Q: The target is a bacterial DUF7668 domain-containing protein: MDLELSTFIPIIKEMVYHISIDDYASIERKGQNGDILVEDLAYVIHLYPYTIIPLPDEAFDLAESYFIEEKKSLDVYIPFWTKEEGRSDLMLALSCYINDGAEEVIIYDVYIP

The starting binder is an antibody Fv: VH: EVQLVQSGAEVKKPGSSVKVSCKASGYTFIYYLIHWVRQAPGQGLEWIGEINPARGETKYNQKFKDRATLTVDKSTSTAYMELSSLRSEDTAVYYCARQGFQVLFPTLDVWGQGTLVTVSS VL: DIQMTQSPSSVSASVGDRVTITCKASQSVGNYLAWYQQKPGKSPKLLIYKGGRLASGVPSRFSDSGSGTDFTLTISSLQPEDFATYFCQQYRSTPWTFGGGTKVEIK

A model of the two together, with the target as the first chain:
Amino acid sequence: MDLELSTFIPIIKEMVYHISIDDYASIERKGQNGDILVEDLAYVIHLYPYTIIPLPDEAFDLAESYFIEEKKSLDVYIPFWTKEEGRSDLMLALSCYINDGAEEVIIYDVYIP
Amino acid sequence: EVQLVQSGAEVKKPGSSVKVSCKASGYTFIYYLIHWVRQAPGQGLEWIGEINPARGETKYNQKFKDRATLTVDKSTSTAYMELSSLRSEDTAVYYCARQGFQVLFPTLDVWGQGTLVTVSS
Amino acid sequence: DIQMTQSPSSVSASVGDRVTITCKASQSVGNYLAWYQQKPGKSPKLLIYKGGRLASGVPSRFSDSGSGTDFTLTISSLQPEDFATYFCQQYRSTPWTFGGGTKVEIK
């Protein structure tokens, strides 16, 4: 089964919305932080000098996705957007997959390339 | 090439102050925290504090209380550490180091060459 | 403050030997533990960080095991360039604190 980015867009939008309002409890409750402590995620977001905002629809035109056969996942790389910059240098790296018929999105890194 | 280049060695008298510079190049200065760490001769490493160059926000090791001051000059991509009320036990090599900007964190991934500060009468 | 106790303080070893260095934290640091290598007259170089991840360009003969309070750096087959002093460092909470160092010397 091929995984497509479009399947995961609603979940990615909701995740970034929670990040934009500092709601890391929702990220943790959904297990979306994976192996990352939510305080580390919060720290990096707060370290970035600009204000993270929800992703506009056009943000997904910049996403790069790669299917990873051994994981059965779609790895997605998408820039955050900020109030000050629009598209930012700060990248969100995600692992997207289907688990028992449910779409799941896991953060595995936030970084500046 | 990512580099942190520090100012030269200093000899100071007890009670005086020293200001060490750390000039960054090869990367976007405001994106990375700068940390300061010292190493007394033949001894281990001691964390002094950190500064966020974009925001000017600082954290200090309580041991250095109000004696240490970390600042930046964004226009020259330079960080500074000032240590006042110097004592002989402040004799050490002082390093600046960059904290990698990612959630999977390298901690201190790039270090300056070190600045020897000698405090003697 | 979290104290980091490193042992041994020095090790004499030959090229090809397996070397282990231990680091103990006074309270749990989870997996927020880094290892640095320092050669005489040089600044420290990051080897290993959170969860035993190798820093860029670090050879696979370096590895870390442990979590919480007890950590071990292993050099599986010592090379001539590995004679140096090694430090552990916790970064779970400020102030960040370092072990006292382990000098790896030619036997």

Where do they meet?

A: The site spans a target helix bearing D40, Y43, V44 and L47, a strand from Y108 to Y111, and nearby loop residues such as Y48, P49 and I112. Antibody residues carry H: or L: for the heavy or light chain, numbered sequentially along each; target residues have no prefix. All structures and binding effects here come from computation rather than measurement.

Q: Taking the start as the parent, what does H:F105Y do?

A: H:F105, in CDR-H3, rests against Y43 and V44. Predicted affinity is about unchanged. The tyrosine has no steady contact, which suggests that the original ring's packing contributes little.

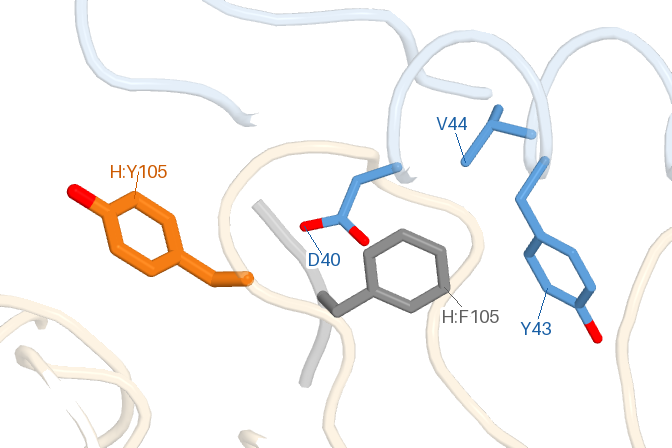
H:F105Y is shown with D40, Y43 and V44, the old side chain in gray, the new in orange and target residues in blue. The close-ups each come from a single predicted structure, whose polar contacts are dashed; a bond that most other predictions lack is treated as absent in the text.

Q: What about H:A54S, in CDR-H2?

A: The alanine touches P49. The variant is level with the parent by the score, so alanine stays. Serine touches the same proline, and its hydroxyl apparently adds nothing.

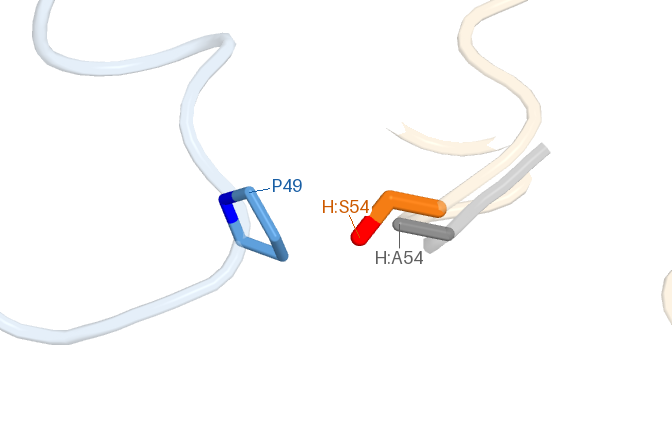
H:A54S is shown beside target P49.

Q: How does H:R55Q + L:Y32K fare?

A: H:R55, in CDR-H2, hydrogen-bonds to the backbone of target residues H46 and Y48 and lies against P49. L:Y32, in CDR-L1, touches target L37 and D40, hydrogen-bonding to the latter. The modelled interaction gets much stronger, and this variant becomes the parent.

L:K32 forms a salt bridge with D40, while H:Q55 has no lasting contact and H:A54 leaves P49. Pairing a positive charge with the aspartate is a plausible cause, but neither mutation is tested alone, so the credit cannot be assigned.

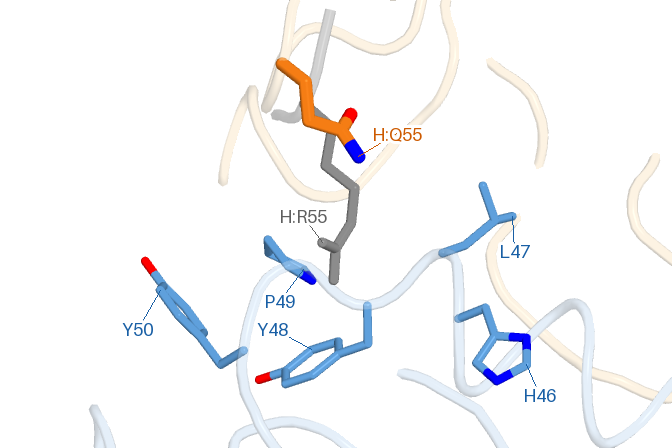
H:R55Q is shown with target residues H46 through Y50.

Q: And H:Q102S, in CDR-H3?

A: The glutamine hydrogen-bonds to D109 and leans on Y111. Predicted affinity increases greatly, and the mutation is carried forward. Serine keeps the D109 bond, while H:F101 now reaches Y111 and H:L104 reaches Y108. A shorter side chain probably lets the loop settle against the strand without giving up its polar partner.

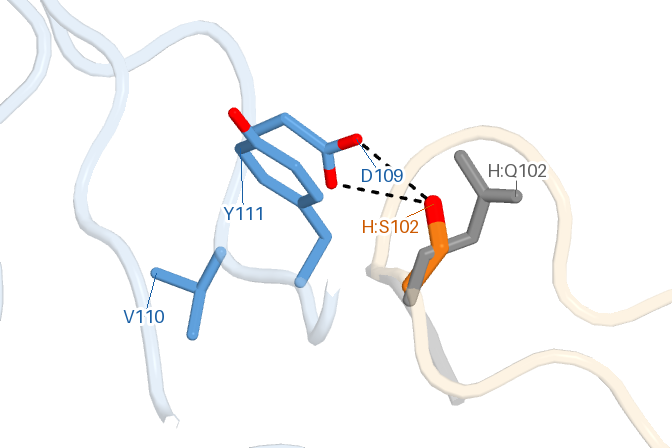
H:Q102S appears with target D109, V110 and Y111.

Q: What happens with H:I30F?

A: This CDR-H1 isoleucine only grazes P49 and Y50. The modelled interaction holds about steady, and the parent is kept. Phenylalanine packs against P49 and H:Y31 picks up Y50, but added contact at this edge seems to be worth little.

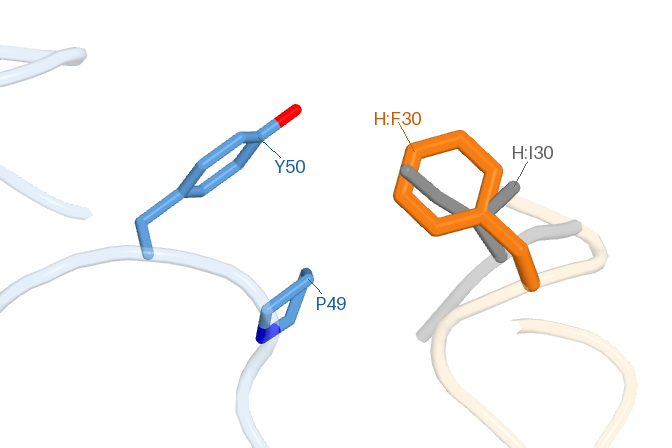
H:I30F appears beside target P49 and Y50.

Q: What about H:L33F + H:K59L?

A: H:L33, in CDR-H1, sits against target L47, and H:K59, in CDR-H2, just brushes Y43. The variant is far inferior by the score and is dropped. H:F33 still meets L47, H:L59 makes no stable contact, and H:F101 loses Y111. The ring may be too bulky, though either mutation could be responsible.

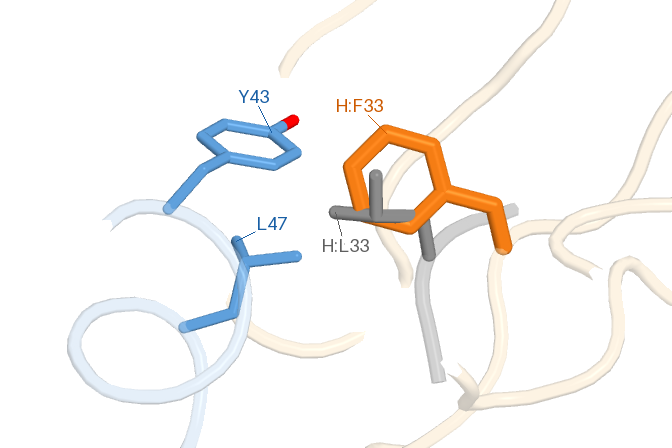
H:L33F is drawn with target Y43 and L47.

Q: How does H:F105L compare?

A: In the current parent, H:F105 no longer has a steady target contact. With leucine, predicted affinity increases, making this the new parent. H:L105 lies against D40 and Y43, H:Q99 gains a hydrogen bond to Y43, and H:V103 trades its backbone hydrogen bond to D109 for packing. H:F101 lets go of Y111, and H:L104 of Y108. Leucine may fit beside the helix more easily than either aromatic ring.

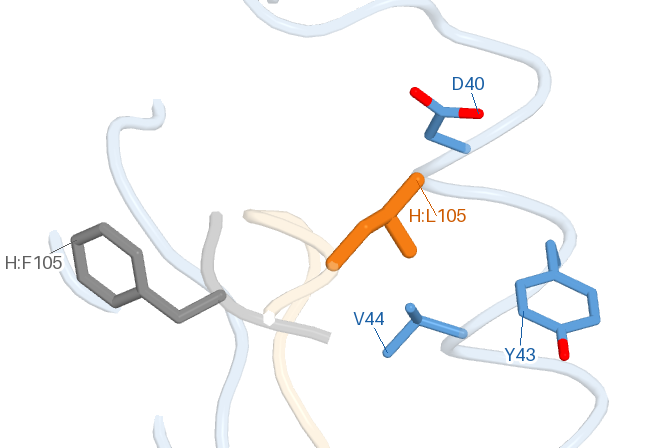
H:F105L is drawn with target D40, Y43 and V44.

Q: What does H:L33W do?

A: It replaces the leucine resting on target L47. The modelled interaction gets much weaker, so leucine stays. Tryptophan also touches L47, but the bond from H:Q99 to Y43 disappears. The large ring probably disturbs the neighbouring fit against the helix.

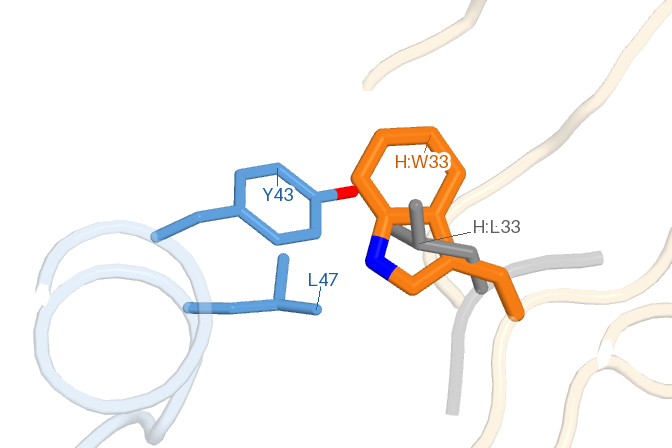
H:L33W is shown near target Y43 and L47.

Q: And H:L33I + H:S102R?

A: In the parent, H:L33 contacts target L47 and H:S102 hydrogen-bonds to D109. Predicted affinity decreases sharply, and the pair is set aside. Isoleucine retains L47, and arginine forms a salt bridge with D109 while touching Y111. H:V103 regains its backbone bond to D109, but H:L105 loses D40 and Y43. Gains on the strand may come at the helix's expense, although the two mutations' effects cannot be separated.

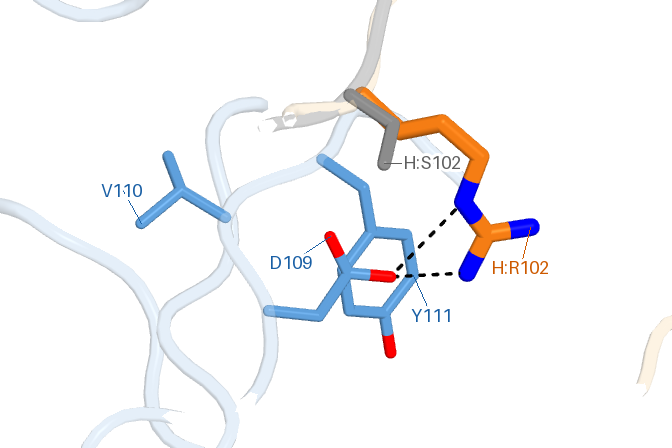
H:S102R is shown with target D109, V110 and Y111.

Q: What comes of H:I30V?

A: The isoleucine lies just within reach of P49 and Y50. There is no appreciable change by the score, and the parent stands. Valine only skims P49. With both larger and smaller replacements tolerated, this position looks peripheral.

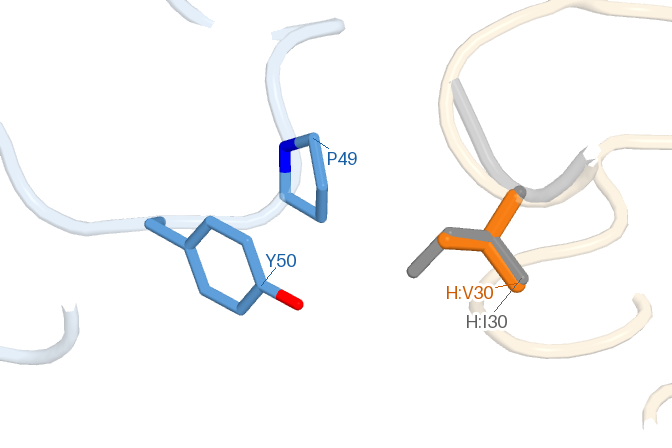
H:I30V is drawn beside target P49 and Y50.

Q: How about H:S102Y?

A: The serine's partner is D109, through a hydrogen bond. This variant is far inferior to the parent by the score. Tyrosine lies against Y111 without that bond, H:V103 switches from packing against D109 to a backbone bond with it, and H:L105 comes away from D40 and Y43. The same helix contacts vanish in the arginine variant, suggesting that bulk here shifts the loop.

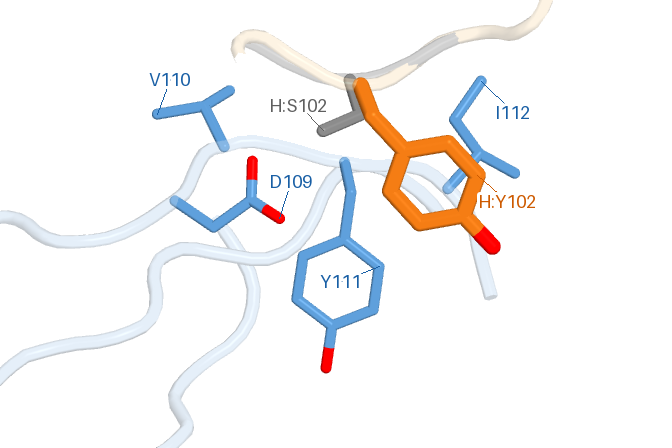
H:S102Y appears with target residues D109 through I112.

Q: And H:S102N?

A: Again the mutation replaces the serine bonded to D109. Predicted affinity decreases, though less than with tyrosine, and serine is retained. Asparagine touches Y111 instead. H:F101 loses its backbone bond to I112, H:Y32 loses I112 too, and H:L104 leaves D109. Polarity alone appears insufficient, since serine also outperforms glutamine.

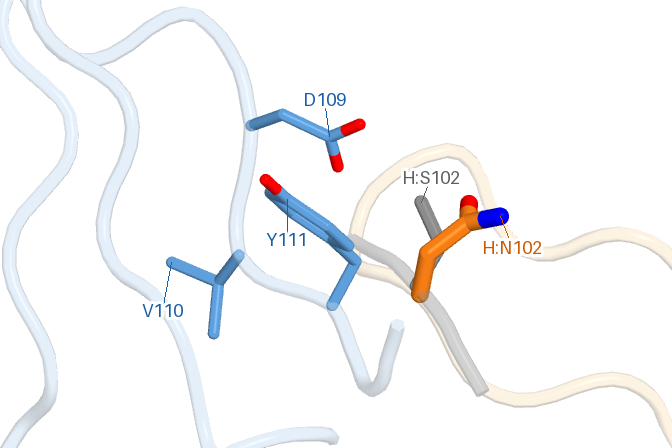
H:S102N is drawn with target D109, V110 and Y111.

Q: What is the effect of H:F101I?

A: This CDR-H3 phenylalanine nestles among target V44, L47, Y48, L90 and I112, and its backbone hydrogen-bonds to that of I112. The modelled interaction becomes much weaker, so the parent stays. Isoleucine keeps the backbone bond but misses V44 and L90; H:Y32 also loses I112, while H:A54 returns to P49. The shorter, branched side chain probably underfills this hydrophobic pocket.

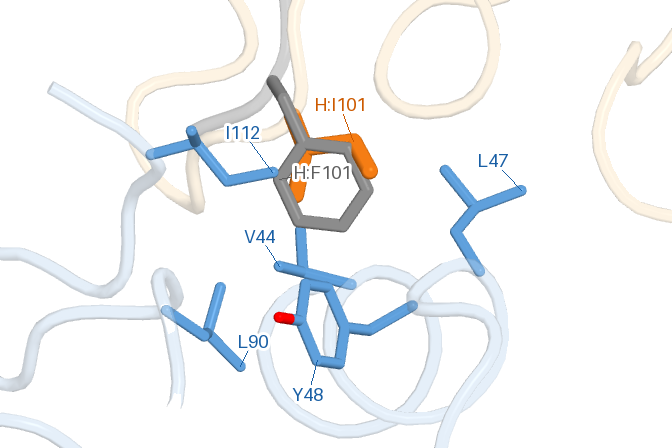
H:F101I is shown among target V44, L47, Y48, L90 and I112.

Q: What about H:S102Y + H:V103H?

A: H:S102 bonds to D109. H:V103 packs against I36, L41, V44, D109 and V110 of the target, and pairs backbone to backbone with V110. A large decrease in predicted affinity rules the variant out.

Histidine hydrogen-bonds to D109 but loses valine's packing and the V110 pairing, and tyrosine hardly reaches D109 or Y111. H:F101 loses Y48 and its I112 backbone bond, while H:Y31 gains bonds to Y48 and E85. A polar ring likely suits valine's hydrophobic niche poorly, but H:S102Y is very costly alone, so histidine's share is uncertain.

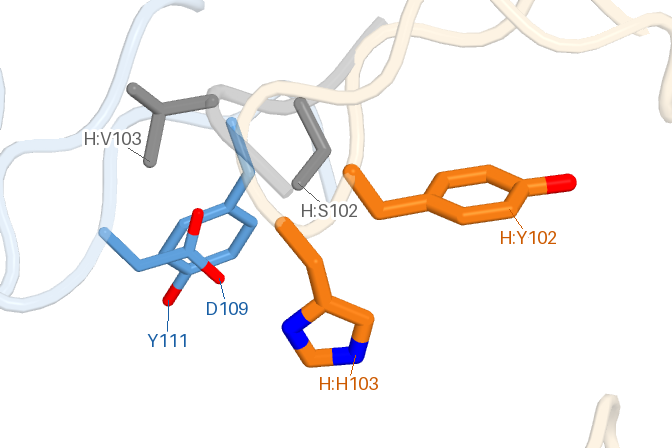
H:S102Y + H:V103H is shown with target D109 and Y111, the old binder overlaid on the new pose.

Q: How does H:F101L fare?

A: The parent's ring occupies the pocket of target V44, L47, Y48, L90 and I112. The modelled interaction gets weaker, and phenylalanine remains. Leucine holds V44, L47 and I112 but gives up Y48, L90 and the backbone bond. It costs less than isoleucine, yet neither seems to fill the space as the ring does.

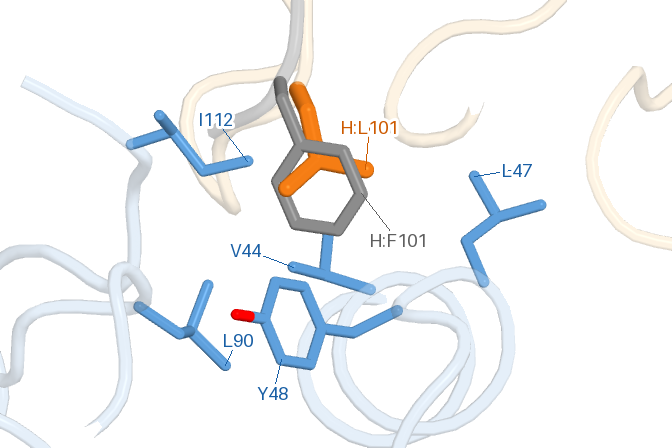
H:F101L appears among target V44, L47, Y48, L90 and I112.

Q: And H:S102R + H:L104I?

A: Both parent residues meet D109, serine by a hydrogen bond and leucine by packing. By the score, the pair is far inferior and is not kept. Arginine makes a salt bridge with D109 and touches Y111, while isoleucine contacts I36 and D109 and adds a backbone bond to D109. However, H:Q99 loses Y43 and H:L105 loses D40. This fits the idea that bulk at H:102 compromises the helix contacts, though arginine is never tested alone.

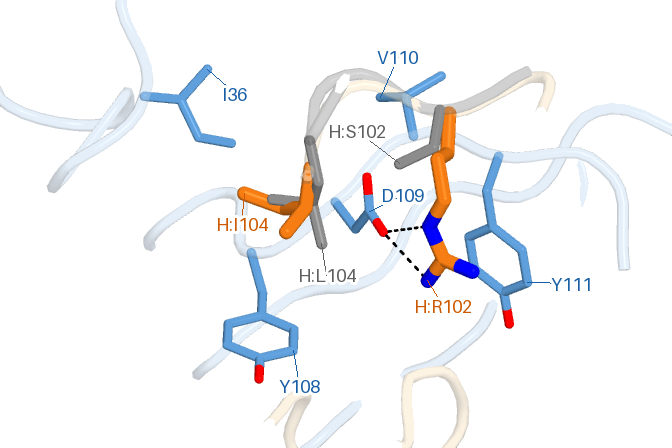
H:S102R + H:L104I is drawn with target I36 and Y108 through Y111.

Q: Which design is best overall?

A: The one carrying H:R55Q + H:Q102S + H:F105L + L:Y32K. Its predicted affinity is far above the start's, and its interface is modelled with confidence. Its sequence is: VH: EVQLVQSGAEVKKPGSSVKVSCKASGYTFIYYLIHWVRQAPGQGLEWIGEINPAQGETKYNQKFKDRATLTVDKSTSTAYMELSSLRSEDTAVYYCARQGFSVLLPTLDVWGQGTLVTVSS VL: DIQMTQSPSSVSASVGDRVTITCKASQSVGNKLAWYQQKPGKSPKLLIYKGGRLASGVPSRFSDSGSGTDFTLTISSLQPEDFATYFCQQYRSTPWTFGGGTKVEIK

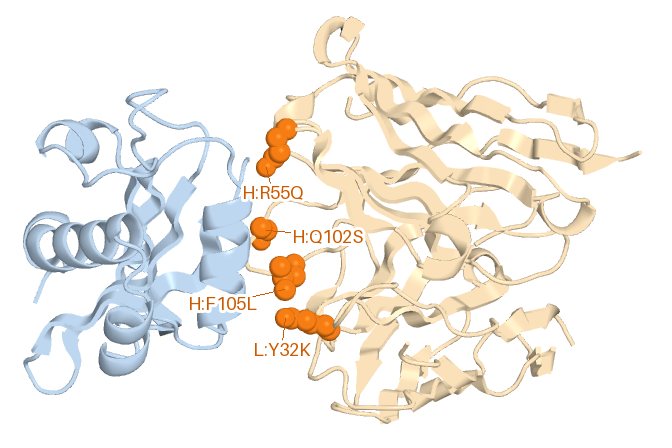
The whole final complex is shown with the target pale blue, the binder pale orange and side chains that differ from the start as orange spheres.

Q: What does this target want from a binder?

A: The predictions favor a CDR-H3 that engages helix and strand together. That means phenylalanine at H:101 and valine at H:103, filling hydrophobic space while their backbones bond to I112 and V110. Between them, a small serine at H:102 bonds to D109, and leucine at H:105 meets D40 and Y43. Around this core, the favored design has H:Y31 bonding to D89, H:L33 against target L47, and L:K32 paired with D40, a lysine assessed only alongside H:Q55.

The changes tried at H:30 and H:54 matter little. The predictions disfavor larger residues at H:102, aliphatic replacements at H:101 and tryptophan at H:33, and they suggest avoiding extra strand contacts that cost the loop its fit against the helix.